The target is a putative adenylate kinase from Euryarchaeota.

Target sequence: MMIALSGTPGTGKSSVADMLLQNGITVIRATETVDPYRLGADPDRDTDIIDDEQWAKEFRPIDGVVEGHLSHLLRADRIIILRCRPDILKERLERRGYSEDKVRENVEAELLDVILAEAVDIHGPEKIYEIDTTKDDMTSVTRKVLEVITGTATPASGTVDWLIACGDML

Starting nanobody, numbered sequentially along its chain: QVQLVESGGGLVQPGGSLRLSCVDSRSKFRRRIANWYRQAPGKERELVAALRRPSKTYYADSVKGRFTISRDNAKNTVYLQMRDLKPEDTAVYYCNLFRSSFDRSGPWGQGTQVTVSS

Predicted complex (target, then binder):
Amino acid sequence: MMIALSGTPGTGKSSVADMLLQNGITVIRATETVDPYRLGADPDRDTDIIDDEQWAKEFRPIDGVVEGHLSHLLRADRIIILRCRPDILKERLERRGYSEDKVRENVEAELLDVILAEAVDIHGPEKIYEIDTTKDDMTSVTRKVLEVITGTATPASGTVDWLIACGDML
Amino acid sequence: QVQLVESGGGLVQPGGSLRLSCVDSRSKFRRRIANWYRQAPGKERELVAALRRPSKTYYADSVKGRFTISRDNAKNTVYLQMRDLKPEDTAVYYCNLFRSSFDRSGPWGQGTQVTVSS
């Protein structure tokens, strides 16, 4: 069974993946698999341009978790989407030293549900497990992720609407 | 390779209507978030409307009730219907289709000029 752990940068994917590894769960970091699909770099956005369609097409299934903000594009059995309230996300990304433009891009993407919308379009809502990480309790978030892995969680999508809560940030 | 193409702008009198179109031939993910932005001379680009899902839209306060965003997935086309146009709506209008793979920050199109002049 392959499980995707996705979400906008800064939603806690890496921290959850670390805790999953400590619990003996197999985790692949998607960033470690994309090099053959690199099309170039965008120095203005301090980011790489990836042929994500070819990457997702050629990705061989594993028994475990694939962690990364593109992992919801994979043909996984269950899709976990970490969410974070955009004002909190902004603070987290600024502490990482992201440029103002990169922070704005990611905050807007989270406000507009970009990753969730892609995941629902690809997989349907029955495979989607949305988890709000705003409170920074990674132990609690990891417990919810483990419930998805073990099959005891119920699919949930559309559980947050950040434009209602934070639309003035646009 | 492929870019967003905006059209439907023009010169219109106050109170008039225009329908902007945005065609995207790049995407297999036709449910991407569709956005319209505008940029007036000397101002920053601002988000005017966004369509996340059929029941989940966003409109800037300055255009609520006058502008309607929609899409036709079969034609890969996003529309902005503008009614009761005002001089302050004068700007170049751009569309963008958001996705996780950084295409959001890809090249903006040339946009389509809307000029509202009495």

All structures and outcomes below are computed predictions, and none has been checked by experiment.

## Round 1: R53K + S101G

In the nanobody's CDR2, R53 forms a salt bridge with target D113, while S101 in CDR3 rests against target D52. Swapping both leaves predicted affinity about level, so the starting design remains the template, the best so far on which each round builds. The pose shifts, K53 pairs with target D121, and G101 only grazes the surface. Other salt bridges break, suggesting a rearrangement without net benefit.

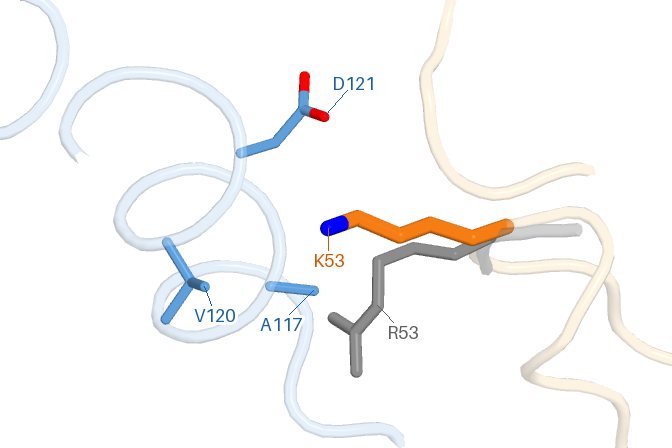
R53K near target A117, V120 and D121, with the old binder laid onto the new pose (old side chain gray, new orange, target blue). Throughout, dashed lines are the polar contacts of just the one model drawn; the text goes by what most predictions agree on, which may be fewer bonds.

## Round 2: K28A + N35F

Both swaps are in CDR1, where K28 makes a salt bridge with target E53 and N35 brushes target L112. Predicted affinity falls sharply, and the pair is dropped. The complex cannot be modelled with confidence. Losing the charge pair or forcing a ring into a small space could each be responsible.

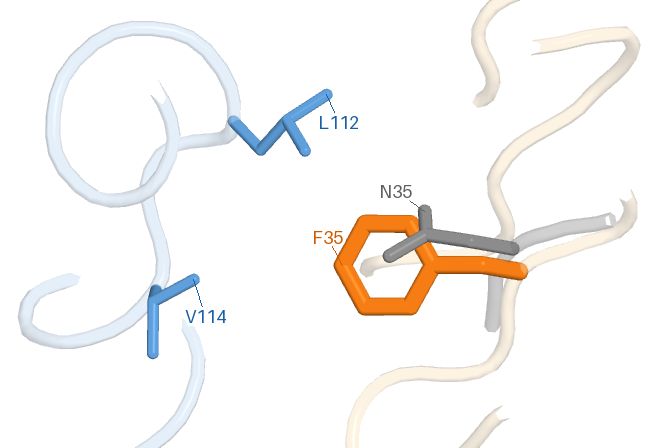
N35F with target L112 and V114.

## Round 3: F29W + R31M + S100G

In CDR1, F29 has no stable partner and R31 pairs with target D121. CDR3's S100 hydrogen-bonds to target H72 and E118. The variant is comparable by the score and is not kept. In a shifted pose, W29 meets target E53, M31 makes no lasting contact and G100 touches only lightly. A new salt bridge from binder R104 to target D52 may help offset the losses.

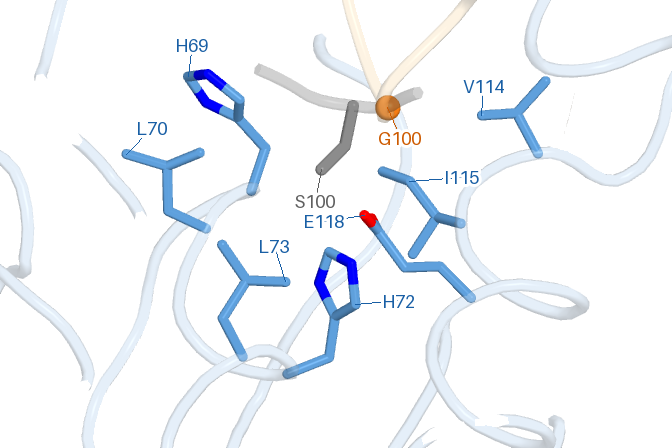
S100G among target H69, H72, I115 and E118.

## Round 4: A50V + R52L

These swaps alter CDR2. A50 skims target L112, while R52 lies against target L112 and L163 and forms salt bridges with D113 and D161. The result is far inferior by the score, and the template stands. No reliable binding mode emerges, so contacts cannot show whether extra bulk at 50 or leucine at 52 is the problem.

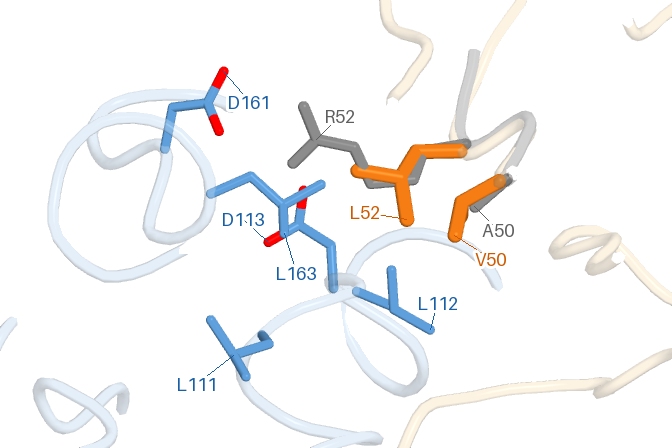
A50V + R52L laid onto the earlier design's pose, near target L112, D113, D161 and L163.

## Round 5: R31Y + R52I

Two arginines are replaced: R31, paired with target D121, and R52, paired with target D113 and D161. Predicted affinity rises, making this the new template. Y31 has no consistent contact, but I52 sits against target L112, and binder K56 picks up a salt bridge to D113. A compact hydrophobic side chain plausibly suits the leucine while a neighbor takes over the charge pairing, though either swap could supply the gain.

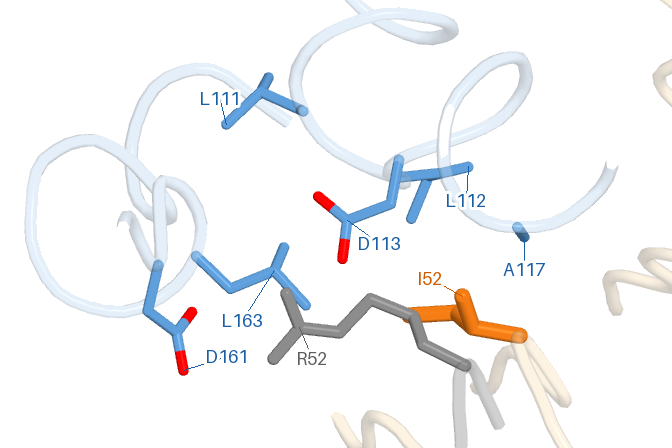
R52I beside target L112, D113, D161 and L163.

## Round 6: F29V + I52R + S105Q

In the template, F29 leans on target I49, I52 on target L112, and CDR3's S105 hydrogen-bonds to target E105. This combination is inferior by the score and is discarded. V29 loses its contact, and Q105 bonds to target E108 instead. R52 regains its salt bridges, but binder R53 loses its link to target D113 and framework Y37 its bond to target E108. The new side chains may simply compete with their neighbors for the same acids.

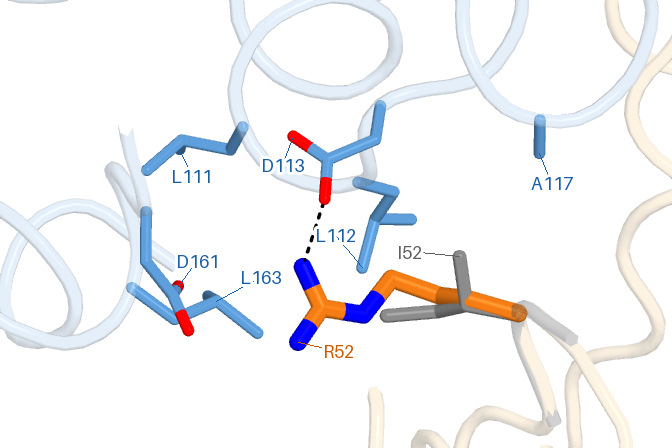
I52R beside target L112, D113, D161 and L163.

## Round 7: Y58L + S100K

CDR2's Y58 covers target L163 and L170, and S100 hydrogen-bonds to target H69, H72 and E118. With both swapped, predicted affinity falls steeply, so neither is kept. The model finds no dependable arrangement of the complex. Lysine may be too long for the serine's enclosed site, but the lost aromatic ring could also matter.

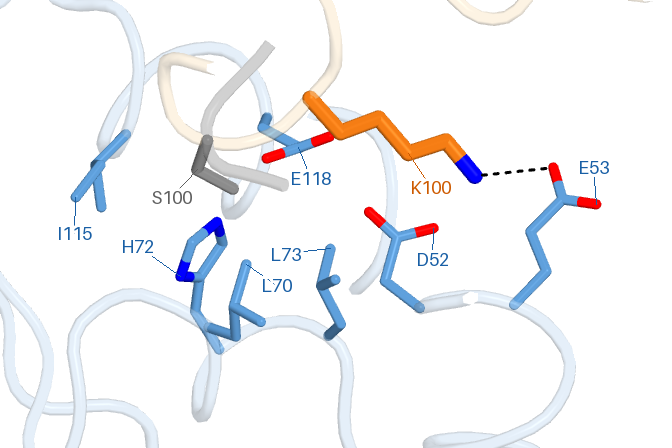
S100K among target L70, H72, I115 and E118.

## Round 8: I33V + R104G

I33 in CDR1 contacts target V114 and A117, while R104 in CDR3 hydrogen-bonds to the backbone of target D46. The smaller pair is superior by the score and becomes the template. V33 still meets target V114, G104 makes only slight contact, and binder D103 gains a salt bridge to target K102. Removing the arginine may let the loop settle more easily, but backbone bonds are also lost, and the contacts do not clearly explain the gain.

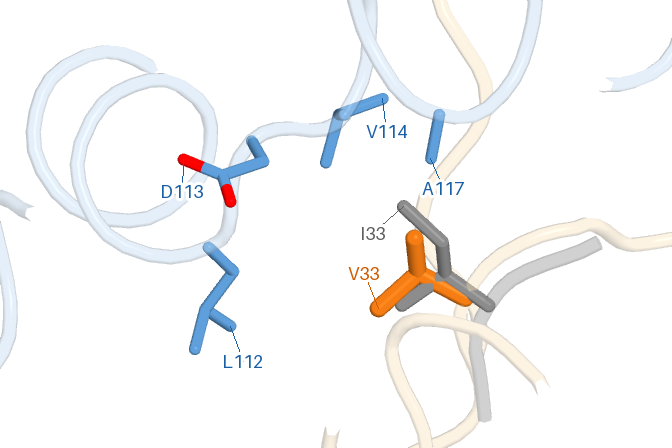
I33V near target L112, V114 and A117.

## Round 9: D103G + G104F

Within CDR3, D103 touches target R45 and T47 and pairs with K102, whereas G104 hardly reaches the target. Predicted affinity rises, and both swaps are carried forward. F104 nestles among target T8, P9, N106, A109, V114 and I115, and binder S101 regains a backbone bond to target I50. Burying a ring in this largely nonpolar pocket is the likely benefit. G103 makes little contact but may give the loop the flexibility to place it.

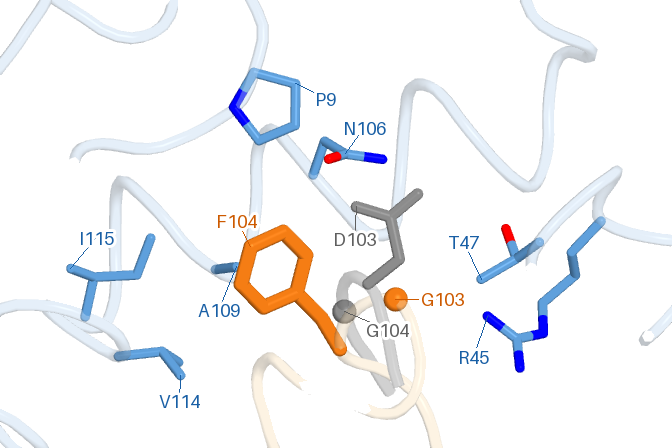
D103G + G104F with target P9, R45, N106, A109, V114 and I115.

## Round 10: R99S + S105G

CDR3's R99 forms salt bridges with target D52 and E53, and S105 contacts target R45 and E105. Little changes by the score, and the template is retained. S99 gives up both bridges, while G105 bonds to target R45 and E105 through its backbone. The arginine's charge pairs seem dispensable, perhaps because they scarcely repay the cost of displacing water.

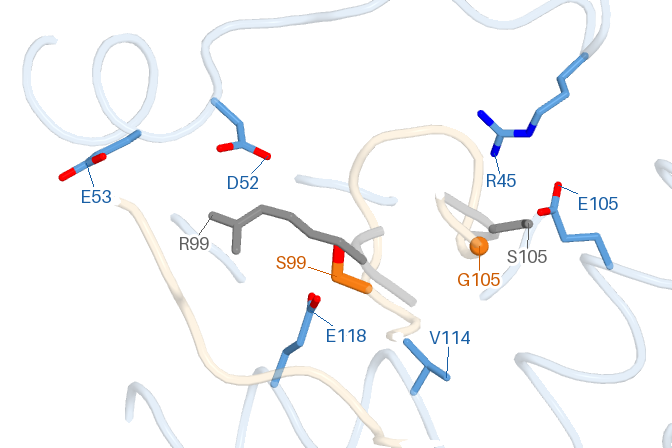
R99S + S105G near target R45, D52, E53 and E105.

## Round 11: Y58L + F104Y

Y58 spans target L163 and L170, and F104 occupies the pocket around target P9 and I115. Predicted affinity falls, and the variant is set aside. L58 reaches only L163, while Y104 keeps the same pocket partners. Reduced hydrophobic cover or a buried hydroxyl could explain the decline. Since L58 permits a defined pose here, K100 becomes the stronger suspect in round 7.

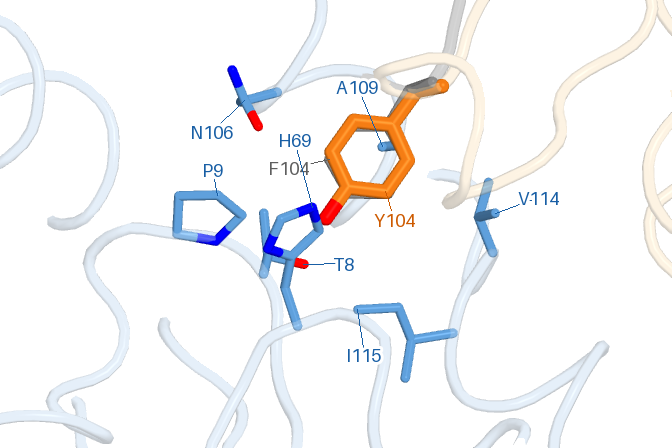
F104Y among target T8, P9, N106, A109, V114 and I115.

## Round 12: F29I + S100A

F29 now only brushes the target around D52, and S100 bonds to target E118 through both backbone and side chain. The score barely distinguishes this variant from the template, which stays. I29 has no regular partner, and A100 preserves the backbone bond. Together with round 3, this suggests that small size matters more at 100 than the hydroxyl.

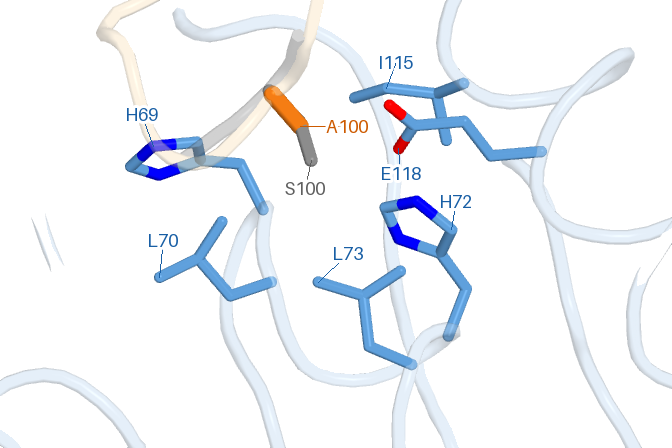
S100A among target H69, H72, I115 and E118.

## Round 13: R53H + S101Y

R53 pairs with target D113. S101 makes a backbone-to-backbone bond with target I50 and a hydrogen bond to D52. The swaps prove inferior by the score and are not adopted. H53 loses the salt bridge, and Y101 lies against target I50 and D52 without either hydrogen bond. A mostly neutral histidine replaces arginine poorly, and a bulky ring may pry the backbones apart, so both could contribute.

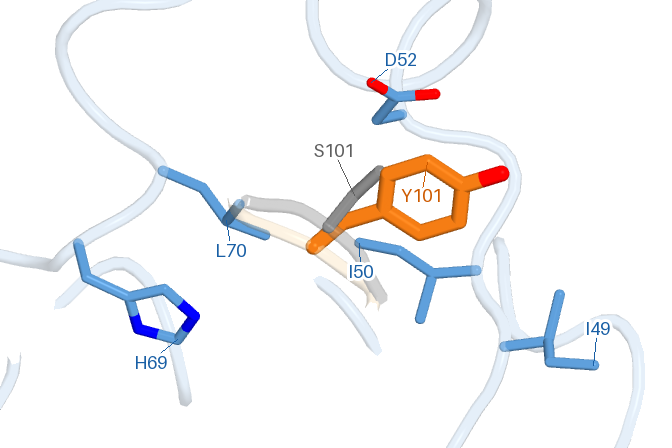
S101Y beside target I49, I50 and D52.

## Round 14: F29I + S101G

This round changes the lightly engaged F29 together with S101, the partner of target I50 and D52. Predicted affinity holds steady, and so does the template. I29 again finds no stable contact, while G101 bonds to both target residues through its backbone. Position 101 appears to need a close main-chain approach more than a particular side chain.

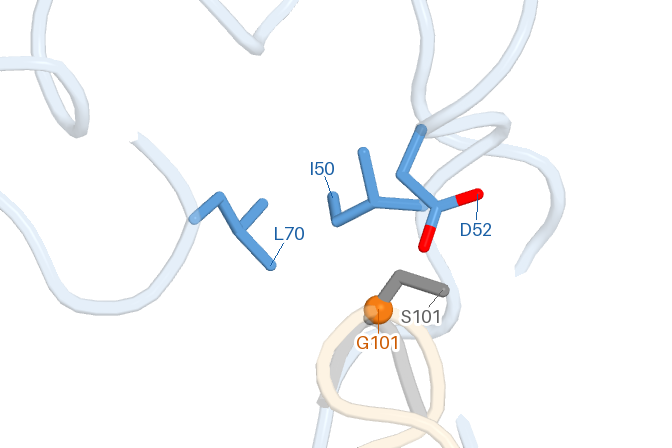
S101G beside target I50, D52 and L70.

## Round 15: F29I + R32Y + R99S

F29 has only glancing contacts, CDR1's R32 pairs with target D121, and R99 pairs with target D52 and E53. The trio is about equal to the template by the score and is not retained. Neither I29 nor Y32 holds a contact, while S99 hydrogen-bonds to target E118. Again, these salt bridges seem to add little.

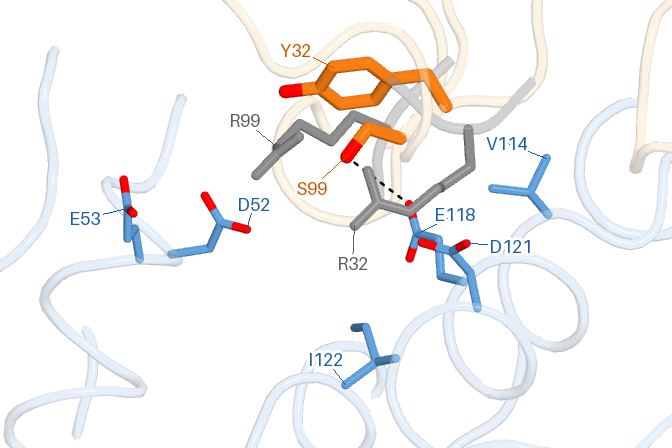
R32Y + R99S near target D52, E53, E118 and D121.

## Round 16: F98M + R99S + F102E

All three swaps are in CDR3. F98 contacts target E108, A109 and V114, R99 pairs with target D52 and E53, and F102 leans on target I49 while its backbone bonds to target R45. Predicted affinity rises, giving a new template. M98 stays against A109 and V114, S99 makes little contact, and E102 keeps the backbone bond. In CDR1, F29 gains contact with target E53 and R30 with target L73. Flexible methionine may fit more easily, or CDR1 may use space vacated by R99, but no single swap can be credited.

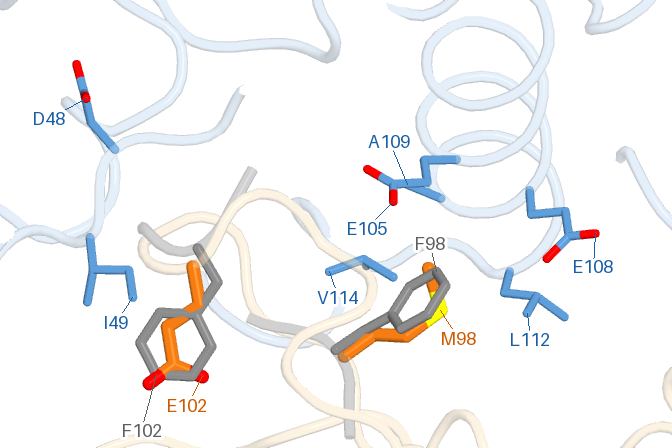
F98M + F102E near target I49, E108, A109 and V114.

## Round 17: Y31R + S100N + P107L

Y31 now rests on target A117 and D121, S100 bonds to target E118, and CDR3's P107 has no steady partner. The variant is far inferior by the score and is rejected. R31 only grazes the target, L107 stays unengaged, and N100 reaches target H69 and L70. The CDR1 contacts gained in round 16 disappear. Crowding at 100 would fit the earlier rounds, although losing the tyrosine or the loop-stiffening proline may also count.

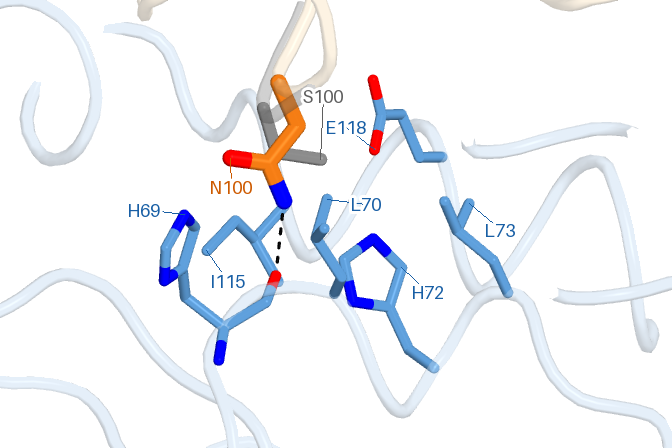
S100N among target H69, L70, H72 and E118.

## What the predictions favor

The best design comes from round 16 and carries R31Y + I33V + R52I + F98M + R99S + F102E + D103G + R104F. It is far superior to the start by the score, and its interface is modelled with confidence.

Final nanobody: QVQLVESGGGLVQPGGSLRLSCVDSRSKFRYRVANWYRQAPGKERELVAALIRPSKTYYADSVKGRFTISRDNAKNTVYLQMRDLKPEDTAVYYCNLMSSSEGFSGPWGQGTQVTVSS

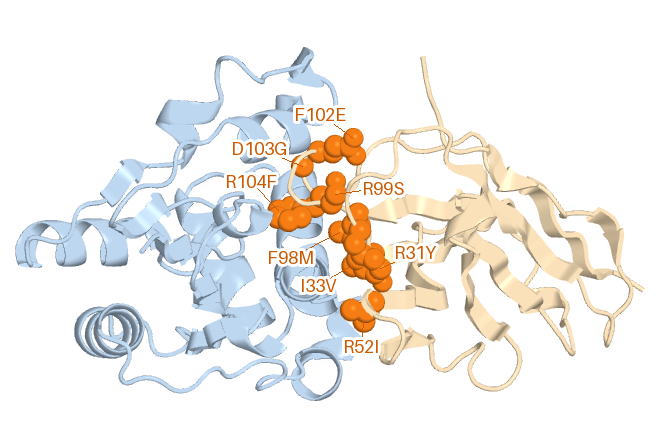
The final complex, with the target pale blue, the binder pale orange and side chains that differ from the start as orange spheres.

The predictions favor a hydrophobic center. Binder F104 fills the pocket lined by target P9, A109, V114 and I115, with V33 and M98 also covering V114. Binder I52, framework L47 and aromatic Y58 extend that cover across target L112, L163 and L170, while Y31 rests on target A117.

Binder positions 100 and 101 appear to need small side chains that let the backbone bond to target E118 and I50. Positive charge at binder 53 and 56 complements target D113 and D161, and binder R30 pairs with target D52. Arginines at binder 31, 52, 99 and 104 are dispensable, so more salt bridges need not mean higher predicted affinity.

The patterns to avoid are larger residues at binder 100 or 101, loss of the ring at 58 and loss of the charge at 53. Added bulk at 35 or 50 and a hydroxyl on the ring at 104 also warrant caution. Each appears only alongside other swaps, so these warnings remain inferences.